# Reviewing a minibinder against ribosomal protein eL18

The binder covers a surface of large ribosomal subunit protein eL18, from a Micrarchaeota archaeon, where a small hydrophobic patch lies among lysine-rich loops and helices. The structures and outcomes described here are all computed, not measured.

Target: MKKSKFRGPENAELKALVAMLEKTARKSHSGVWATVAEFLQKPARVKKNKAVNLYKLEKIAKDGDTIVVPSVLLGVGELKKKITVAAFKASKSAREKLGKNLISVREMAEKNPEGKKVRIILG

Starting binder, 74 residues: MEEEIEEVARLLDRLFYEGSFEEIERALYERFGNELSEEIDAVLYYYVTPEEADFAELRALARRLVEGARRARQ

Here is the predicted structure of the unmutated complex.
């Protein structure tokens, strides 16, 4: 049972985020935040192979896109396009390369509760 | 060099069993430094994907780390 040792405060924070996203989705009738909340609740086994590197975003994104990565964002590759990204988790490299263009999922949902023009990207 | 690669591969195996994403990232940056961020992200990619560890793949990741660290010292 690899990775079964992950417990504690991060689980509480995940549960709080899911609750916030579910509330936001109900109040604002948002399919995007409902989908993100549903993904975050899946068992780790179901979430396999969903990490996203910067080179994938560079390949598929367009300037001005708003993207949520409900899985893990990693920093391999370059990202020259001007986009806003929210990620559930991001590696140090991804955070450094994106800088201010990376925000939290909570912040994105608070600023855009209807989820308009938000693209969900998974690996 | 092969002895160091095996030692690092065993470290990765232990970290994957015991560590969280953040703990693994911290341990690798402490050992290998900021100059190896791409190699570290390759390890993290493997950590968050397939359910079962393959030691041959852990050894390949370890080789990338060890070889990268030696180049960075020049």
């Amino acid at each position: 049972m690899k990775k079964s040792k992950f417990r504690g405060p991060e689980n509480a924070e995940l549960k709080a985020l899911v609750a916030m996203l579910e509330k936001t989705a109900r109040k604002s009738h948002s399919g995007v935040w409902a989908t993100v909340a549903e993904f975050l609740q899946k068992p780790a086994r179901v979430k396999k192979n969903k990490a996203v590197n910067l080179y994938k975003l560079e390949k598929i994104a367009k300037d001005g896109d708003t993207i949520v990565v409900p899985s893990v964002l990693l920093g391999v590759g370059e990202l020259k396009k001007k986009i806003t990204v929210a990620a559930f988790k991001a590696s140090k490299s991804a955070r450094e390369k994106l800088g201010k263009n990376l925000i939290s999922v909570r912040e994105m949902a608070e600023k855009n509760p209807e989820g308009k023009k938000v693209r969900i990207i998974l690996g | 060099m092969e002895e160091e690669i095996e030692e690092v591969a065993r470290l990765l195996d232990r970290l994957f069993y015991e560590g969280s994403f953040e703990e693994i990232e911290r341990a690798l940056y402490e050992r290998f430094g900021n100059e190896l961020s791409e190699e570290i992200d390759a390890v993290l990619y493997y950590y968050v994907t397939p359910e079962e560890a393959d030691f041959a793949e852990l050894r390949a990741l370890a080789r990338r780390l060890v070889e990268g660290a030696r180049r960075a010292r020049q």

At the outset, binder F21 and Y45 rest against target L74, while E22, E25, Y29 and N34 meet the target stretch from K89 to K92. Each step makes one or more swaps in the parent, the best design so far. Swapped residues always belong to the binder.

## Step 1: F21Y

The short version for F21Y is that much worse binding is predicted. In the parent, this helix 2 ring sits against target V72, L74 and S91. The variant cannot be placed reliably, perhaps because the added hydroxyl is costly to bury there.

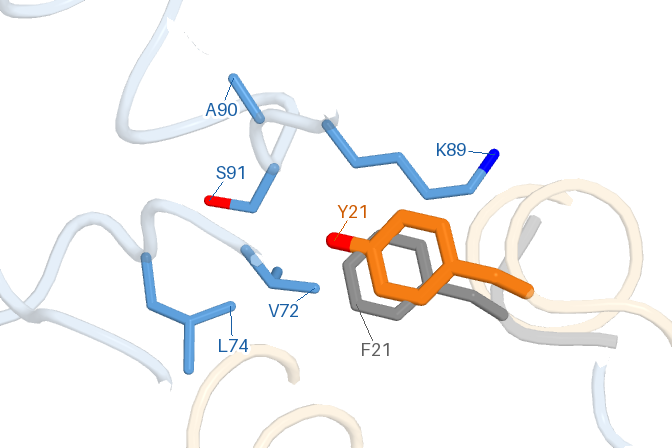
F21Y beside target V72, L74 and S91, with the old side chain gray, the new one orange and target residues blue. These views use one predicted model apiece and draw its polar contacts as dashes; the discussion ignores those that don't recur across predictions.

## Step 2: E22I+Y29L+P50V

For E22I+Y29L+P50V, predicted binding is lower, and the pose is uncertain. Helix 2 gives up the E22 charge that pairs with target K89 and the Y29 ring that lies against target K92. Loop residue P50 only grazes target N49, so the first two swaps are likelier culprits, though neither is isolated.

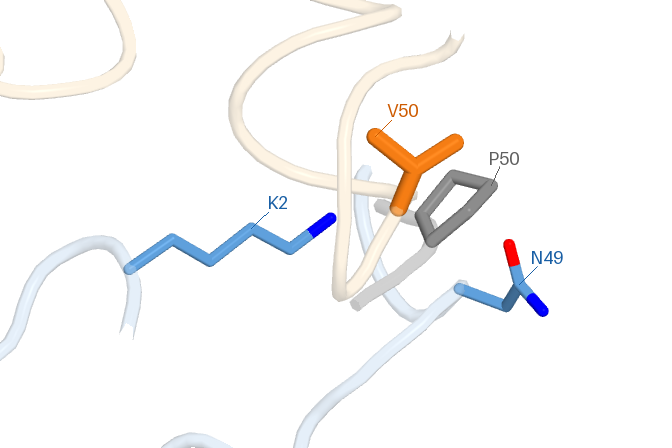
P50V overlaid on the parent's pose, near target K2 and N49.

## Step 3: Y17L+Y47F

The Y17L+Y47F variant loses predicted affinity and has no dependable pose. Y17, in helix 1, just brushes target K5. Y47, in helix 3, hydrogen-bonds to target K3 through its backbone, which phenylalanine could also do. These contacts do not explain the loss.

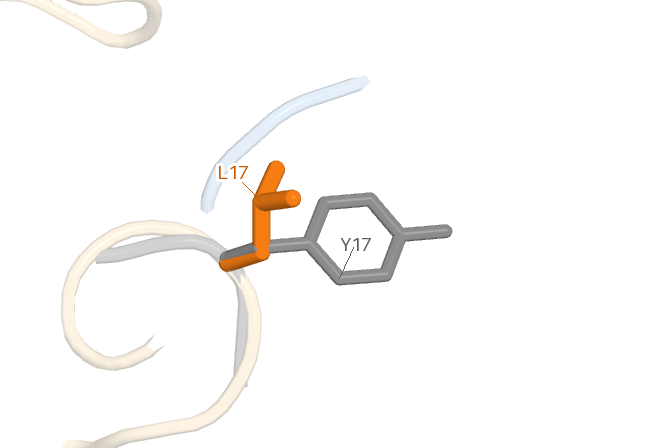
Y17L overlaid on the parent's pose, with no target residue close enough to draw.

## Step 4: E25V+E52D

E25V+E52D is predicted to make a much worse binder, with its placement unresolved. E25, in helix 2, lies against target S91 and K92 and hydrogen-bonds to the K92 backbone, which a valine side chain cannot do. That may matter more than shortening loop residue E52, which hardly reaches target K2.

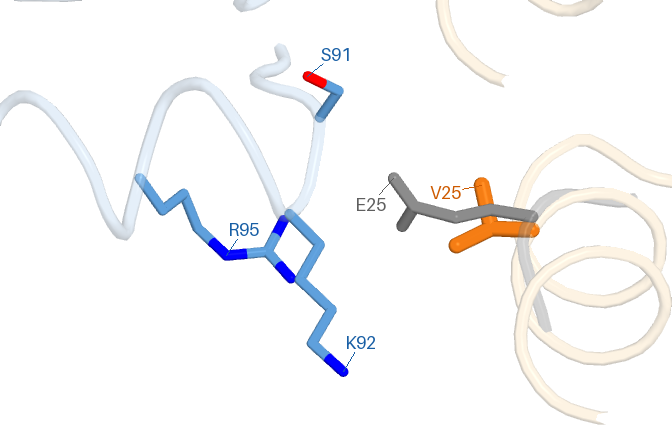
E25V overlaid on the parent's pose, beside target S91, K92 and R95.

## Step 5: F21W

With F21W, recognition of the target is expected to deteriorate, though less than with tyrosine. Again no trustworthy pose emerges. Both larger rings fare worse, suggesting that the space by target V72 and L74 fits phenylalanine closely.

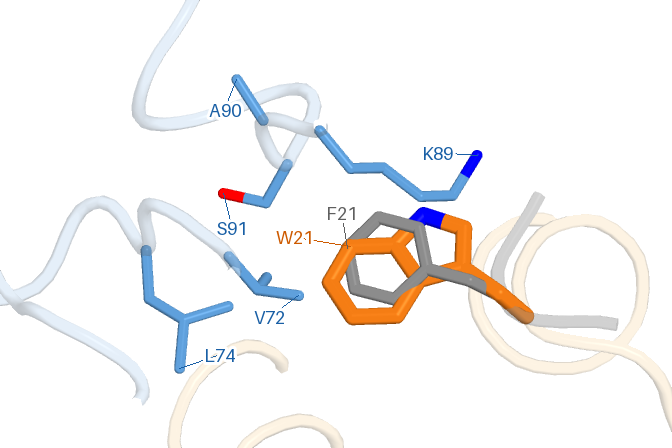
F21W beside target V72, L74 and S91.

## Step 6: S20N+T49E+P50Q

In short, S20N+T49E+P50Q is predicted to bind better, and it becomes the parent. The pose shifts. At the end of helix 3, T49 only skims target K48 and N49, whereas E49 rests on N49 and hydrogen-bonds to the backbone of target K50 and A51. Its longer reach may explain the gain, but N20 and Q50, loop residues without steady contacts, could contribute indirectly.

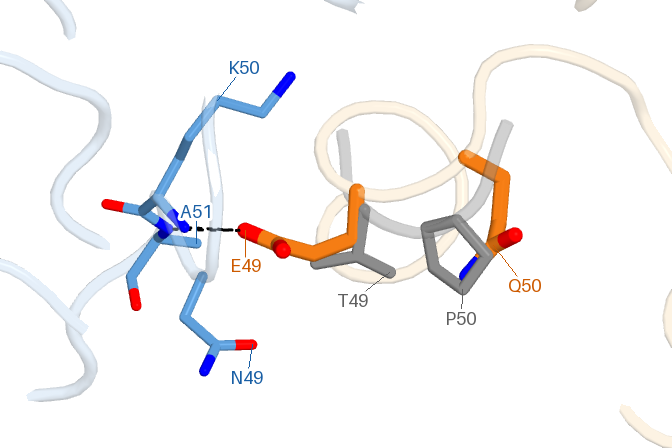
T49E and P50Q near target N49, K50 and A51.

## Step 7: E25T+E38D+E51R

For E25T+E38D+E51R, predicted binding is far lower, and the pose is unsettled. Threonine may be too short for E25's bond to the target K92 backbone. Loop residue E51 lies against target R45, where arginine would bring like charges together. E38, in helix 3, only brushes target V76. The blame cannot be divided.

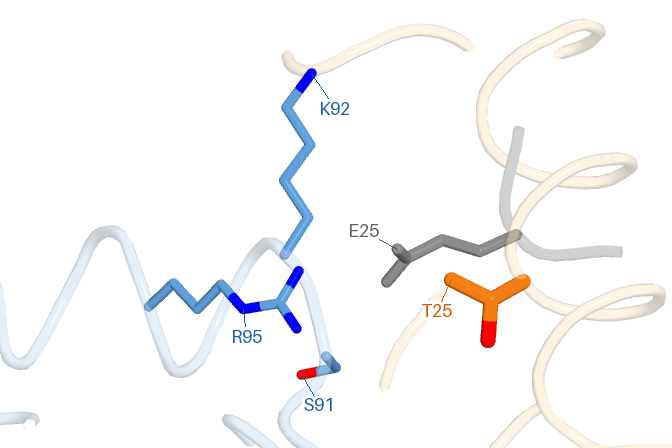
E25T beside target S91, K92 and R95.

## Step 8: E22K+E49V

The E22K+E49V variant loses much of its predicted affinity and cannot be positioned with confidence. Lysine turns E22's attraction to target K89 into likely repulsion, and valine lacks the carboxylate that bonds to the backbone of target K50 and A51. Either could be enough.

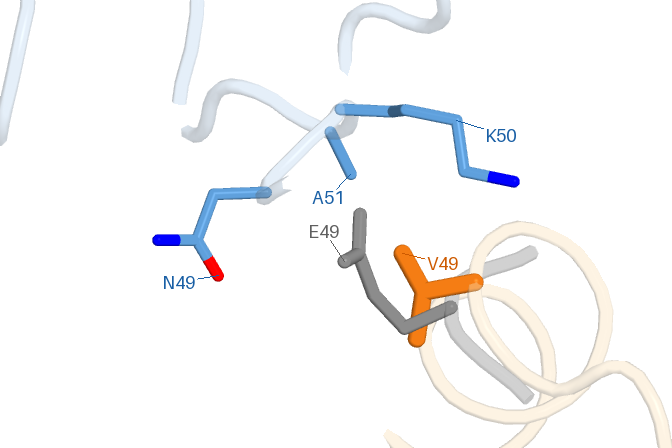
E49V overlaid on the parent's pose, near target N49, K50 and A51.

## Step 9: F21N+S37Y

F21N+S37Y is modelled as a far worse binder, with no reliable pose. Small, polar asparagine would cover target V72 and L74 poorly, consistent with a preference for phenylalanine. However, tyrosine also adds bulk in helix 3, where S37 just reaches target S93.

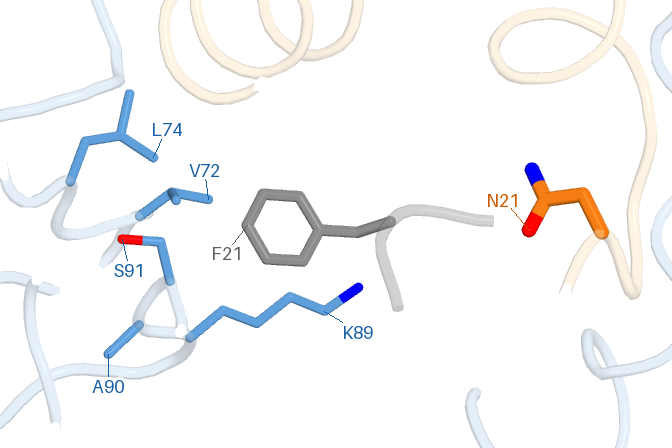
F21N overlaid on the parent's pose, beside target V72, L74 and S91.

## Step 10: D41S

Should D41S be made, recognition is predicted to deteriorate sharply. From helix 3, D41 hydrogen-bonds to target S91 and the backbone of target G75. Serine is shorter and uncharged, and probably cannot bridge these loops. This swap alone leaves the binder's position in doubt.

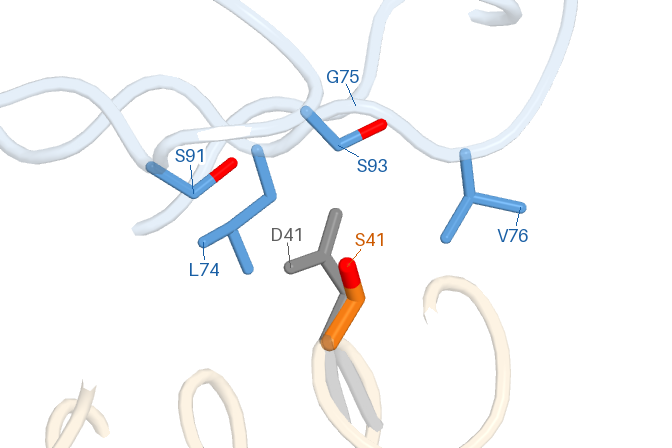
D41S overlaid on the parent's pose, near target L74, G75 and S91.

## Step 11: G19A

The short version for G19A is better predicted binding, so it carries forward. Neither residue holds a steady target contact, and the only new feature is an unfavorable approach of binder E22 to target E10. The contacts do not explain the gain, though alanine may stiffen the loop before helix 2.

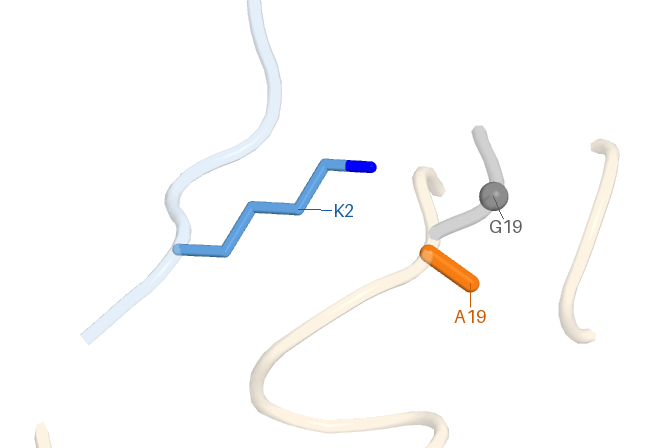
G19A near target K2.

## Step 12: F55E+A56E

For F55E+A56E, predicted binding is higher, and both swaps stay. These helix 4 positions have no steady target contact before or after. Yet the pose shifts and helix 1 engages the target's N-terminus: binder D13 forms a salt bridge with K3, F16 meets K5 and Y17 meets K3. Extra negative charge may suit this basic target from a distance.

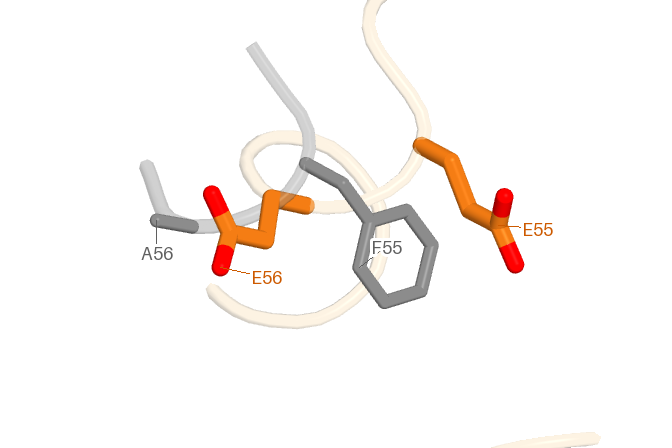
F55E and A56E, with no target residue close enough to draw.

## Step 13: E23A+V48F

The E23A+V48F variant suffers a large loss of predicted affinity. V48, in helix 3, nestles against target K50, A51 and V72, with its backbone bonded to K50. F48 meets only target S71 and V72, and binder F21 loses target L74. Despite some new contacts elsewhere, the ring may be too bulky. Helix 2 also loses E23's faint touch on target F6.

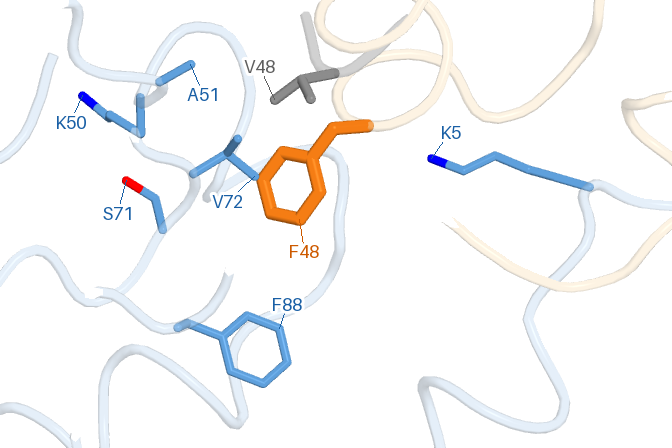
V48F among target K50, A51, S71 and V72.

## Step 14: E18D+A19I

E18D+A19I is expected to be a much poorer binder. Both original residues, where helix 1 ends, graze target F6. Afterward D18 has no steady contact and I19 just reaches target R7. Binder N20 loses target F6 and F21 loses target A90, suggesting a disturbed loop.

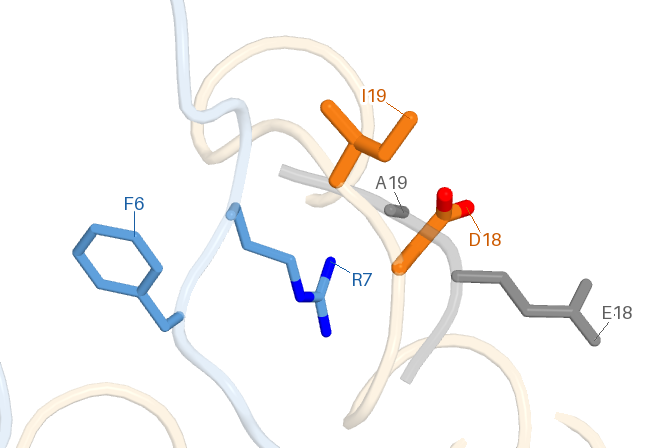
A19I and E18D near target F6 and R7.

## Step 15: E25G+Y29E

With E25G+Y29E, recognition is expected to deteriorate greatly. Glycine forfeits E25's contacts with target S91 and K92 and its salt bridge to target R95, and may loosen helix 2. E29 still lies against K92, as tyrosine does, so position 25 is the stronger suspect.

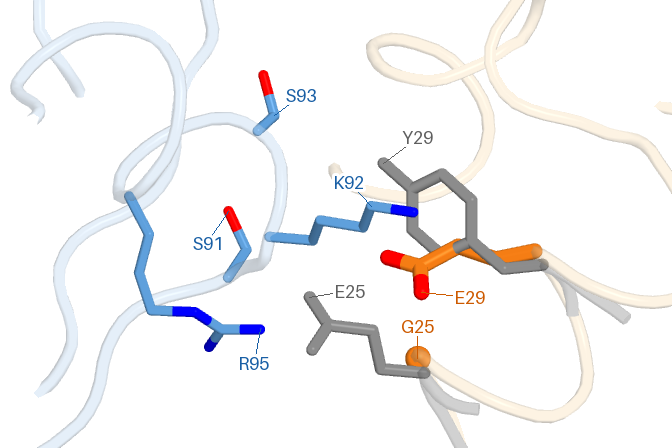
E25G and Y29E beside target S91, K92 and R95.

## Step 16: L36V+Y45E

In short, L36V+Y45E is predicted to bind better and becomes the parent. Y45 rests on target A51 and L74, while E45 keeps L74 and hydrogen-bonds to target N53. Binder E38 gains a bond to the target G77 backbone and a salt bridge with target K97, although V48 loses its bond to target K50. The smaller side chain may let helix 3 settle differently. Loop position 36 has no steady contact either way, but could contribute.

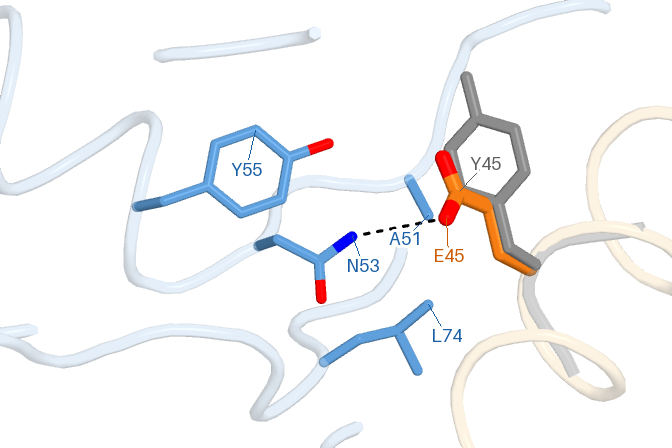
Y45E among target A51, N53, Y55 and L74.

## Step 17: Y17L+E25F+E51M

For Y17L+E25F+E51M, predicted binding is far lower, with no credible pose. The swaps remove the Y17 ring from target K3 and S4, the E25 carboxylate from the target K92 backbone, and E51's salt bridge with target R7. Replacing polar groups with hydrophobic ones seems ill-suited to this charged rim.

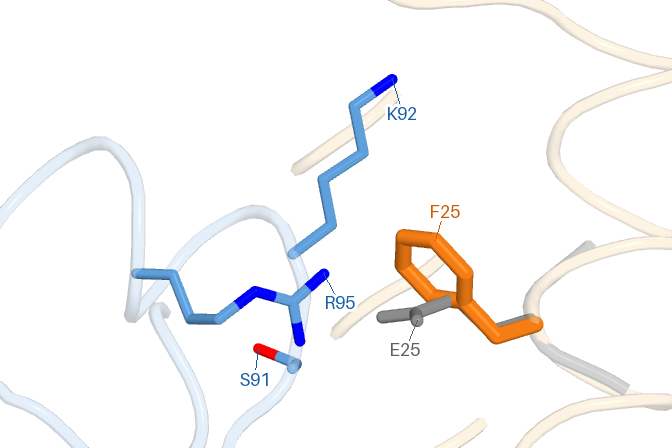
E25F overlaid on the parent's pose, beside target S91, K92 and R95.

## Step 18: E49W

The E49W variant loses predicted affinity by a wide margin. E49 rests on target K50 and bonds to the A51 backbone. In a shifted pose, tryptophan instead meets target F39, A44, K47, K48, S71 and F88. Meanwhile binder F21 leaves target V72 and L74, and Y17 loses its backbone bond to target F6. The new packing apparently comes at the expense of the central interface.

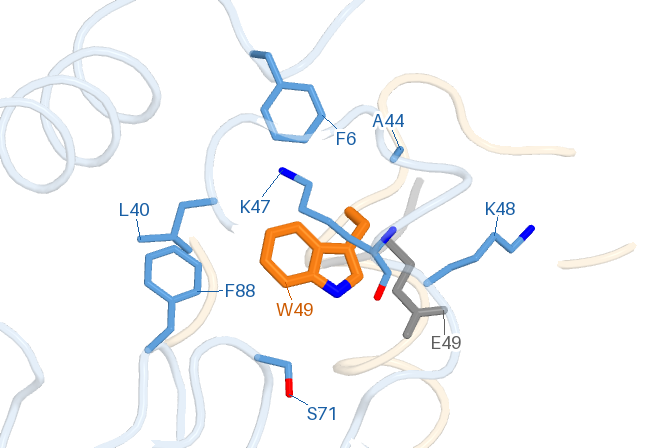
E49W with the old binder overlaid on the new pose, near target A44, K47, K48 and F88.

## The resulting design

The best design comes from step 16 and carries G19A+S20N+L36V+Y45E+T49E+P50Q+F55E+A56E. It is predicted to bind far better than the start, with a confidently modelled interface.

Final binder: MEEEIEEVARLLDRLFYEANFEEIERALYERFGNEVSEEIDAVLEYYVEQEEADEEELRALARRLVEGARRARQ

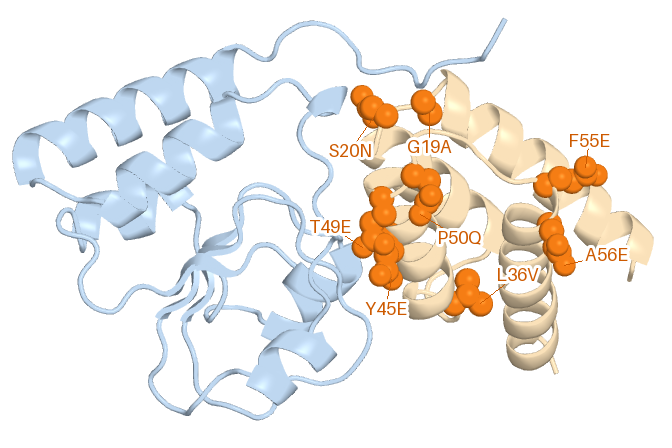
The final complex, with the target pale blue, the binder pale orange and side chains that differ from the start as orange spheres.

## What this target wants

The predictions favor a compact hydrophobic center surrounded by acidic side chains. Binder F21 covers target V72 and L74, with the small V48 alongside. D41 bonds to target G75 and S91, and E49 to the target A51 backbone. Single swaps support keeping F21, D41 and E49.

Around them, the models favor glutamates: binder E22 for target K89, E25 for the K92 backbone, E38 for K97, E45 for N53 and E51 for R7. Binder D13, F16 and Y17 hold the target's N-terminus. This evidence comes from contacts and combined swaps, so individual credit is less certain. Away from the interface, A19 and the E55 and E56 pair are also favored.

The predictions argue against larger rings at binder position 21, bulk at 48 or 49, and removing or reversing acidic charges that reach the target.